The starting design is a nanobody set against a largely helical face of a Pseudomonas carboxymuconolactone decarboxylase family protein.

Target: MRKQRTSQSRILNRHPVESLKHLIHLRASQINQCGFCVKMHTREAREANETNERLDRLIVWRHVSDFTSAERAALAWTDQLLSAFHRAITSGSTTTLTVMLAQEISTALKG

Starting nanobody: EVQLVESGGGLVQAGGSLRLSCVASGITISTRPMAWYRQPPGNERDWVATILIYTSDAADSVKGRFTVSRDNAKNTLYLQMNSLEPEDTATYYCWDLLSEIWGQGTLVTVSS

Co-folded model of the target and the binder:
Amino acid sequence: MRKQRTSQSRILNRHPVESLKHLIHLRASQINQCGFCVKMHTREAREANETNERLDRLIVWRHVSDFTSAERAALAWTDQLLSAFHRAITSGSTTTLTVMLAQEISTALKG
Amino acid sequence: EVQLVESGGGLVQAGGSLRLSCVASGITISTRPMAWYRQPPGNERDWVATILIYTSDAADSVKGRFTVSRDNAKNTLYLQMNSLEPEDTATYYCWDLLSEIWGQGTLVTVSS
Repeated sequence: MRKQRTSQSRILNRHPVESLKHLIHLRASQINQCGFCVKMHTREAREANETNERLDRLIVWRHVSDFTSAERAALAWTDQLLSAFHRAITSGSTTTLTVMLAQEISTALKG
Repeated sequence: EVQLVESGGGLVQAGGSLRLSCVASGITISTRPMAWYRQPPGNERDWVATILIYTSDAADSVKGRFTVSRDNAKNTLYLQMNSLEPEDTATYYCWDLLSEIWGQGTLVTVSS
């Protein structure tokens, strides 16, 4: 009896734009250190056919090969933008900034 | 050297409008993430609005009343403030996200 399975086989039909939005939301949740947000966005990503391997390794996305060059560019942008906002000592909610970032990247992909 | 110079502040009655300007030098703002913050007297600095390349948004307290925009030919960022309220009284700061440079601020006072 032979089993043939790869870690990526269960993600054959994920939508590239939707997948990227979920990665951005989850990464933003990690940077914002929001435990509830991490739980929620991880669940949403799994429901959109994201793999456990990519979700587990998102926290170290710079050091693994699981993400495409487009995904890595978006993650780098997310890291830079949110880190700068956190340094700016804002009293505002970072939830709005996270949604804004996801929309920015979605728009850039359509252009 | 990056410099940001805000202007357009002043005294205005509640319900009035002002447009703030932030003239940039040392950078070209056309594709840069830029933001407006404000510091009410005796309080912490608060986020007001951010503009990216394709999107912009504002804090819930000013959404629908304040609009951020830029004029690339003048290398200038704008904050259009409508329906001003006394709680909008603050020093308003322009901020360049990539250089993390702040302007010196412009005072807006809204009287009832």

Numbering runs sequentially along each chain, not by an antibody scheme. The nanobody's CDR2 lies along target Met100 to Ala108, CDR3 covers target Trp77 to Ala88, and framework Trp47 rests on target Thr96 and Leu97. All structures and binding outcomes here are predictions from a modelled interface, not measurements.

Every swap is in the nanobody. Each variant is built on and compared with the baseline, the best design so far.

## Position 97

Is Leu97Val predicted to bind less or more avidly than the baseline?

Result: More avidly. In CDR3, valine keeps leucine's contacts with target Leu81 and Phe85, while binder Glu100 takes over at target Ala84. A compact hydrophobic group may fit this patch better. The variant becomes the baseline.

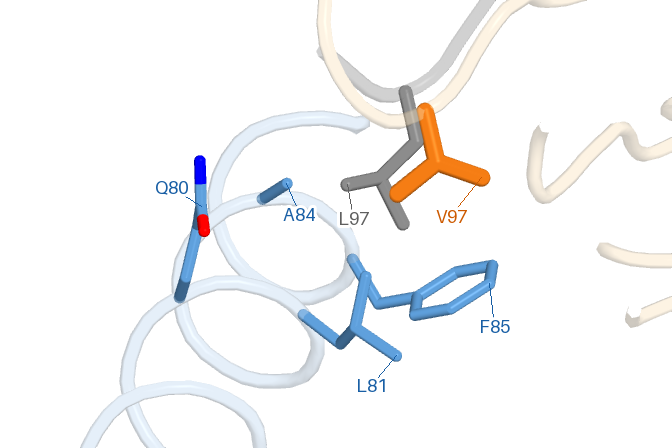
Leu97Val beside target Leu81, Ala84 and Phe85, with the old side chain gray, the new orange and target residues blue. Dashes in these pictures mark polar contacts in a single prediction; only those that persist from model to model count as bonds in the text.

## Position 52

Up, down or flat: where does Leu52Arg send predicted binding?

Result: Sharply down. Leucine in CDR2 lies against target Met100 and Glu104; with arginine, no reliable pose emerges. Despite the nearby acid, this partly greasy site probably cannot accommodate a long, charged side chain.

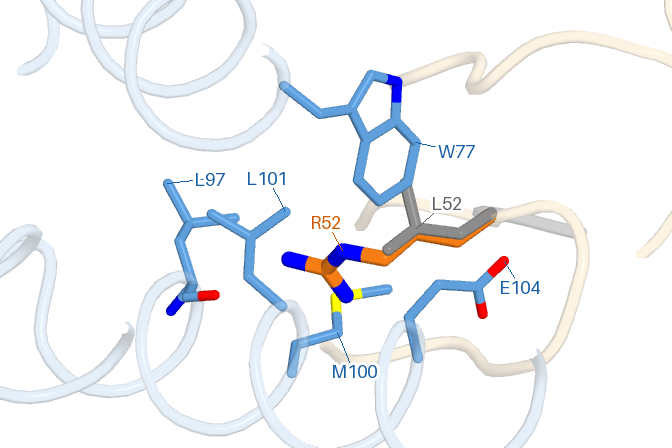
Leu52Arg overlaid on the baseline pose, near target Met100, Leu101 and Glu104.

## Positions 56, 57, 58 and 98

What is the predicted outcome of Ser56Val, Asp57Thr, Ala58Ser and Leu98Lys?

Result: A large reduction. The model cannot place this variant confidently. The original CDR2 residues border target Thr96 and Met100, and Leu98 meets target Gln80, but no single swap can be blamed.

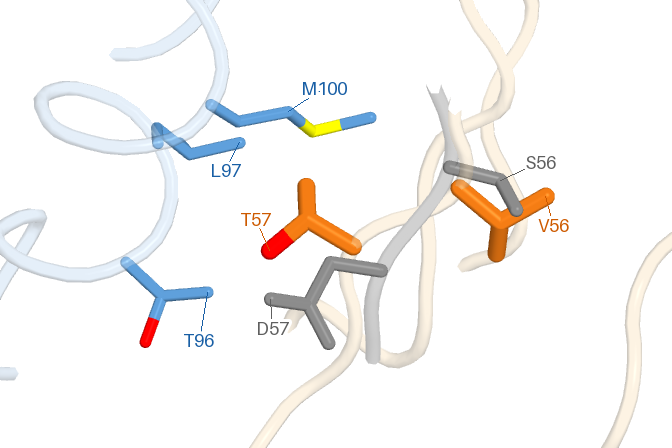
Asp57Thr and Ser56Val overlaid on the baseline pose, near target Thr96 and Met100.

## Positions 52 and 57

How is the Leu52Met, Asp57Gly variant expected to bind?

Result: More tightly than the baseline. Flexible methionine keeps target Met100 and Glu104 and also reaches Leu101. Glycine gives up aspartate's contact with target Thr96 and only grazes Met100, perhaps sparing a charge an awkward setting. Both swaps carry forward.

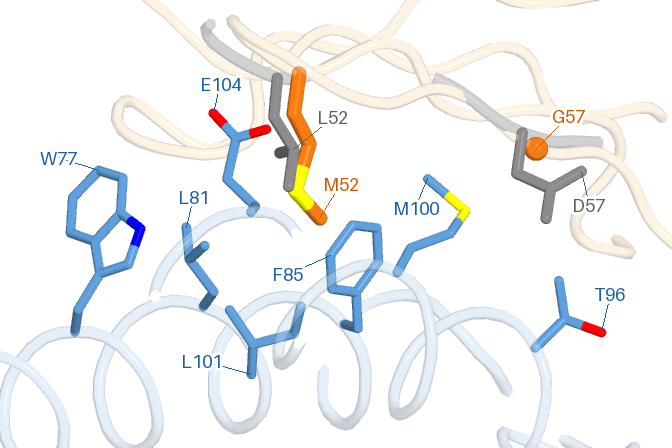
Leu52Met and Asp57Gly with target Thr96, Met100, Leu101 and Glu104.

## Positions 31, 53, 55 and 99

With Thr31Gly, Ile53Arg, Thr55Arg and Ser99Asn, is predicted binding less or more avid?

Result: More avid. Where threonine hydrogen-bonded to target Glu104, Arg55 forms a salt bridge. It also hydrogen-bonds to target Thr107 and the Gln103 backbone, and lies against Met100. Position 53 keeps its backbone bond to target Glu104, while 31 and 99 make no lasting contact. Arg55 is the likeliest contributor, though it is not tested alone. All four swaps join the baseline.

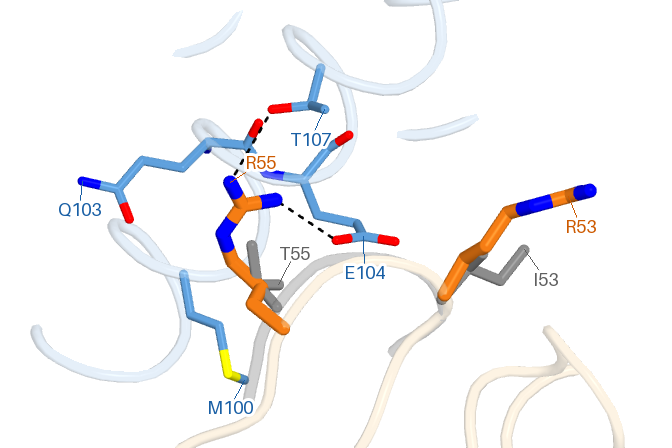
Thr55Arg and Ile53Arg with target Met100, Gln103, Glu104 and Thr107.

## Positions 53 and 54

Do Arg53Glu and Tyr54Lys move predicted binding up, down or not at all?

Result: Down. Both backbone bonds to target Glu104 survive, but Glu53 brings a like charge near it, and lysine loses tyrosine's packing on target Glu104, Thr107 and Ala108. Either could be costly.

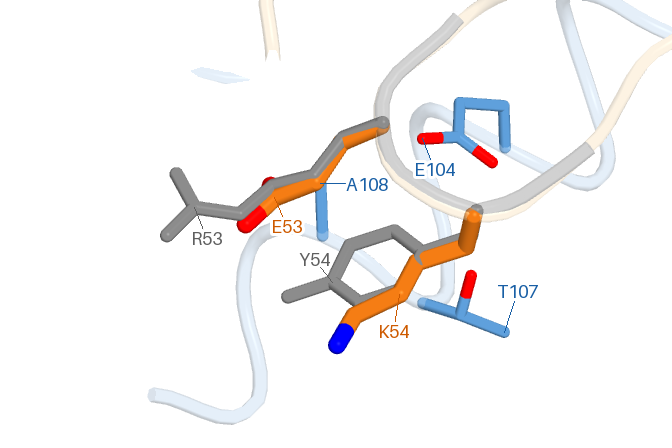
Tyr54Lys and Arg53Glu with target Glu104, Thr107 and Ala108.

## Positions 53 and 100

What outcome is computed for Arg53Glu with Glu100Gln?

Result: A large reduction. Glu53 again sits near target Glu104. In CDR3, neutral Gln100 still touches target Ala84 but loses the salt bridge to Arg87. Charge pairing suffers at both ends of the interface, which may explain the size of the drop.

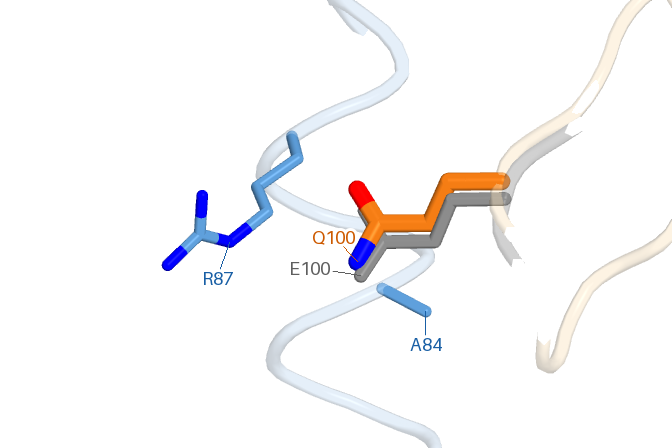
Glu100Gln with target Ala84 and Arg87.

## Position 57

How does Gly57Asp bind in the model?

Result: More weakly than the baseline. Aspartate regains its packing on target Thr96 and Met100, yet binder Asp46 loses its hydrogen bond to target Ser91, Tyr37 leaves target Phe85, and Met52 leaves target Leu101. This reversal isolates glycine's benefit, which may come from letting the wider interface settle.

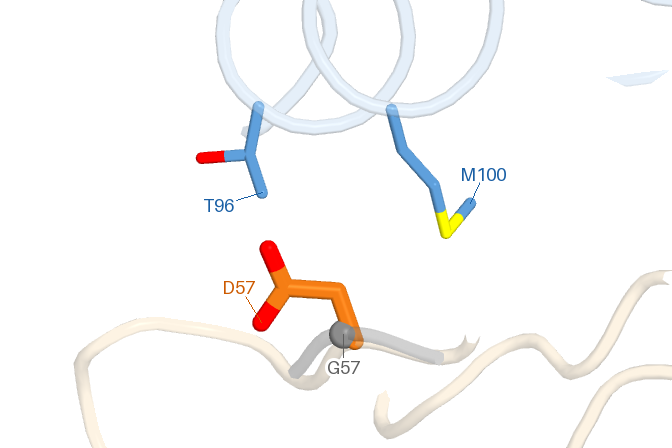
Gly57Asp with target Thr96 and Met100.

## Positions 54, 58, 97 and 98

Is the Tyr54Ser, Ala58Val, Val97Ile, Leu98Pro variant predicted to bind less or more avidly?

Result: Far less avidly. Serine loses the ring's packing, Ile97 no longer rests on target Phe85, and Pro98 leaves target Trp77 and merely brushes Gln80. Position 58 remains peripheral. Thinner packing in both loops is a plausible cause.

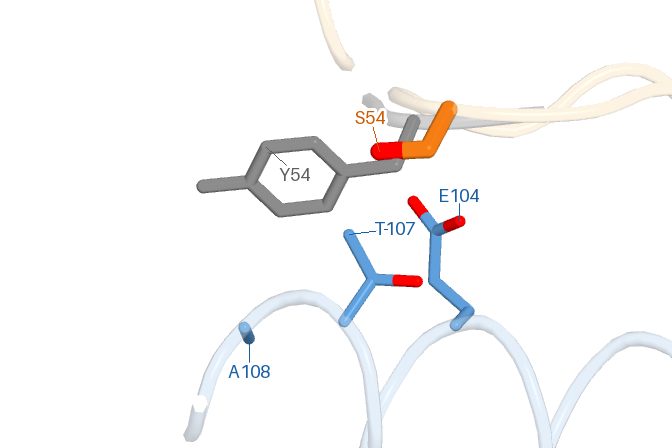
Tyr54Ser with target Glu104, Thr107 and Ala108.

## Positions 55, 56, 57 and 100

Up, down or flat: what is predicted for Arg55Tyr, Ser56Phe, Gly57Ile and Glu100Trp?

Result: Steeply down. No dependable pose is found. The swaps remove the partners of target Glu104 and Arg87 and add bulk beside target Met100, so lost salt bridges and crowding may both contribute.

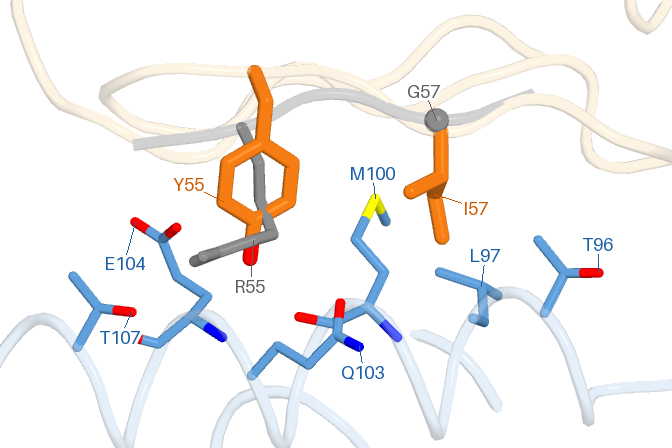
Arg55Tyr and Gly57Ile overlaid on the baseline pose, near target Thr96, Met100 and Glu104.

## Positions 54 and 55

What is the expected effect of Tyr54His with Arg55Ile?

Result: A reduction. Histidine keeps tyrosine's contacts and adds a hydrogen bond to target Glu104. Isoleucine preserves arginine's packing but loses the salt bridge and the bonds to target Gln103 and Thr107. That suggests arginine's polar tip matters.

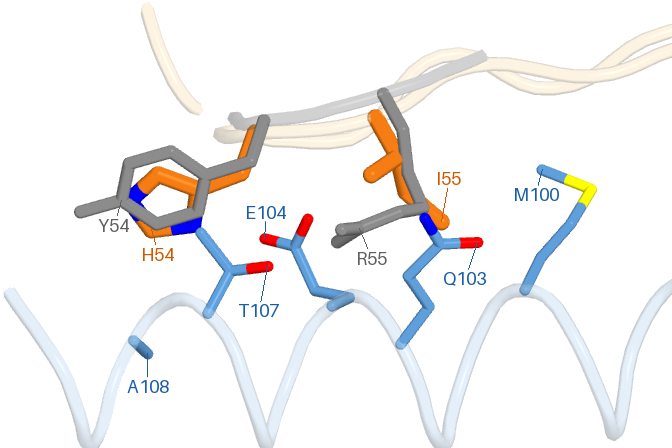
Arg55Ile and Tyr54His with target Gln103, Glu104, Thr107 and Ala108.

## Positions 53 and 54

How is the Arg53Gly, Tyr54Asn variant predicted to bind?

Result: Much more weakly than the baseline. Its placement is uncertain. Both original residues grip target Glu104 through their backbones; glycine may loosen that stretch just as asparagine removes the ring.

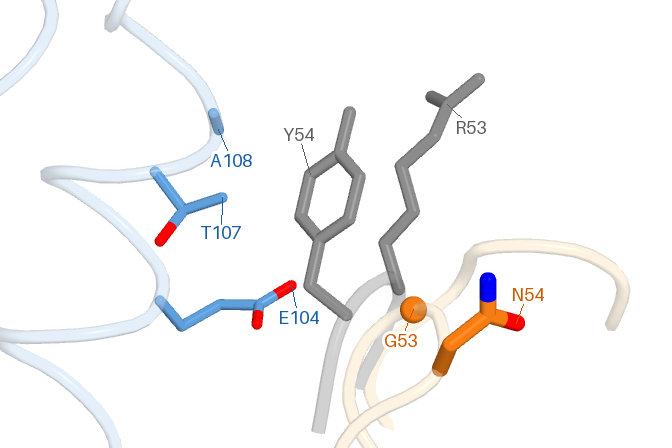
Tyr54Asn and Arg53Gly overlaid on the baseline pose, near target Glu104, Thr107 and Ala108.

## Positions 54 and 98

Should we expect Tyr54Thr with Leu98Val to bind less or more avidly?

Result: Less avidly, by prediction. Threonine adds a hydrogen bond to target Glu104 but misses Thr107 and Ala108, and valine keeps target Trp77 but misses Gln80. Binder Arg55 also loses its backbone-mediated bonds. The shorter side chains seem to lack reach.

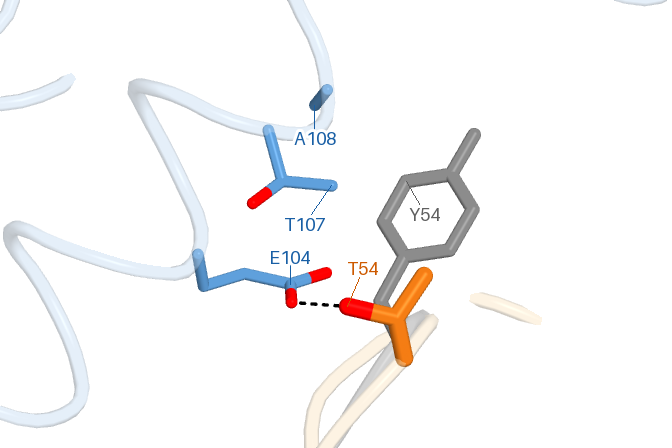
Tyr54Thr with target Glu104, Thr107 and Ala108.

## Position 54

Up, down or flat: how does Tyr54Arg affect modelled binding?

Result: Essentially flat. Arginine keeps the backbone bond and lies against target Glu104 and Thr107, though it misses Ala108 and binder Arg55 loses its backbone bond to Glu104. A ring is apparently dispensable if the replacement covers similar ground. The baseline keeps tyrosine.

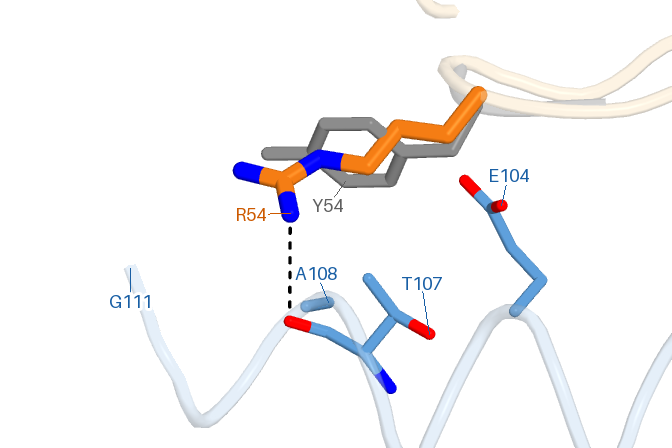
Tyr54Arg with target Glu104, Thr107, Ala108 and Gly111.

## Position 33

What is the predicted outcome of Pro33Gln?

Result: A reduction. In CDR1, glutamine presses on target Leu81, which proline only skims. However, binder Met52 loses target Leu101, and Arg55 its backbone bond to target Glu104. The larger, polar residue may nudge CDR2 out of place.

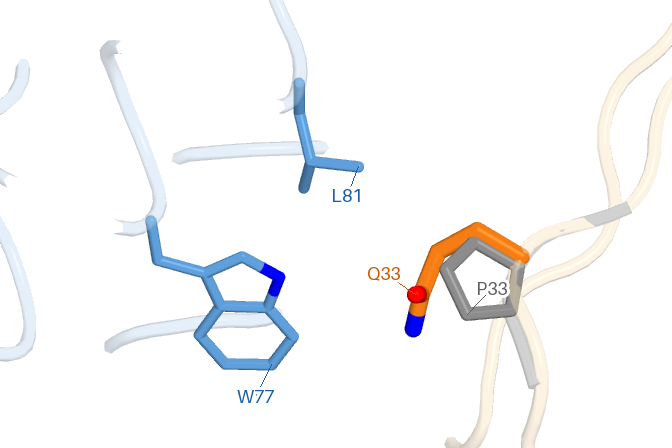
Pro33Gln with target Trp77 and Leu81.

## Positions 52, 53, 55 and 97

How does the model expect Met52Ile, Arg53Lys, Arg55Leu and Val97Gly to bind?

Result: Far more weakly than the baseline. No convincing pose forms. Leucine cannot replace Arg55's polar bonds, glycine has no side chain for target Phe85, and isoleucine may not reach target Leu101. Their separate costs are unknown.

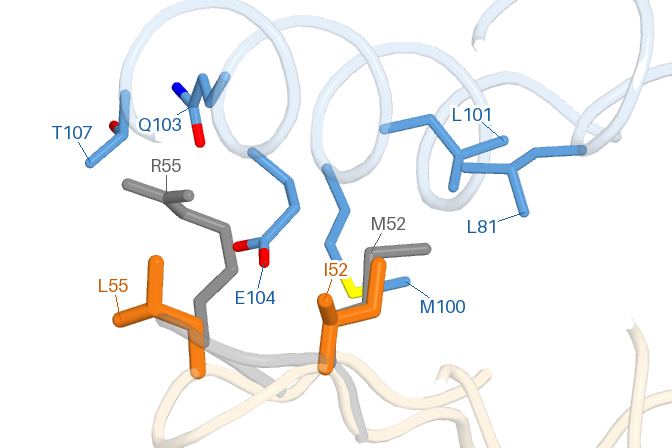
Arg55Leu and Met52Ile overlaid on the baseline pose, near target Met100, Leu101 and Glu104.

## Positions 33, 35, 54 and 55

With Pro33Leu, Ala35Gln, Tyr54Ser and Arg55His, is predicted binding less or more avid?

Result: Much less avid. The pose is again unreliable. Larger CDR1 residues may crowd target Leu81 and Phe85, while shorter CDR2 residues probably surrender contacts around target Glu104.

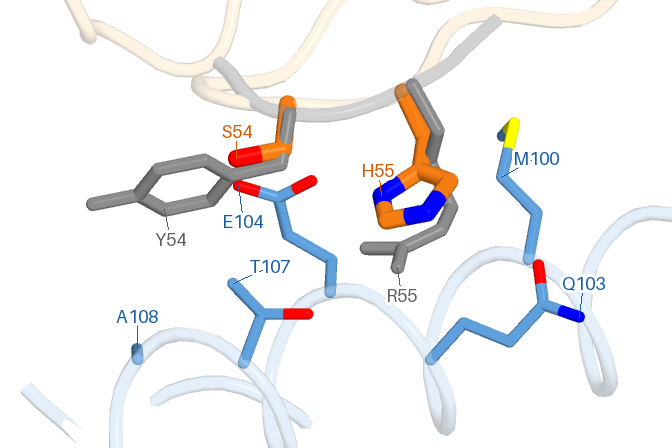
Arg55His and Tyr54Ser with target Gln103, Glu104, Thr107 and Ala108.

## What the target wants

The best design carries Thr31Gly, Leu52Met, Ile53Arg, Thr55Arg, Asp57Gly, Leu97Val and Ser99Asn. It is predicted to bind far better than the start, with a confidently modelled interface.

Final nanobody: EVQLVESGGGLVQAGGSLRLSCVASGITISGRPMAWYRQPPGNERDWVATIMRYRSGAADSVKGRFTVSRDNAKNTLYLQMNSLEPEDTATYYCWDVLNEIWGQGTLVTVSS

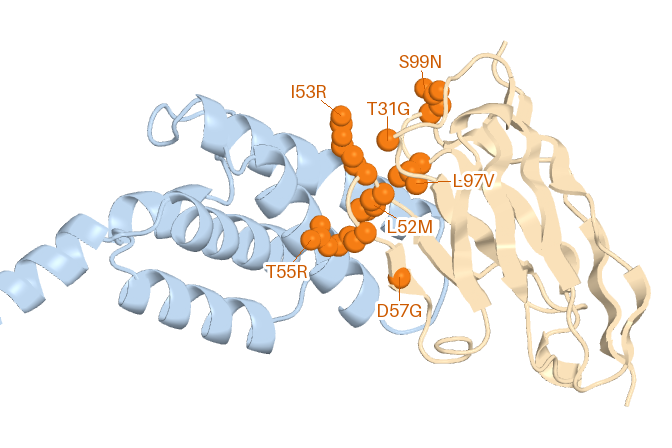
The final complex, with the target pale blue, the binder pale orange and changed side chains as orange spheres.

The predictions favor a hydrophobic center flanked by matched charges. In the center, binder Tyr37, Trp47, Thr50, Trp95 and Trp102, none of them varied, cover target Phe85, Ala88, Leu97 and their neighbors. They are joined by compact Val97 at target Phe85, flexible Met52 at target Leu101, and Leu98 at target Trp77 and Gln80.

On one flank, target Glu104 bonds to the backbone of binder residues 53 to 55, with arginine favored at 55 and tyrosine or arginine at 54 to reach target Thr107. On the other, target Arg87 pairs with an acid at binder position 100.

The models argue against arginine at 52, aspartate in place of Gly57, and glutamine in place of Pro33. Less directly, since those swaps come in groups, they also disfavor an acid at 53, short side chains at 54, and giving up either salt bridge.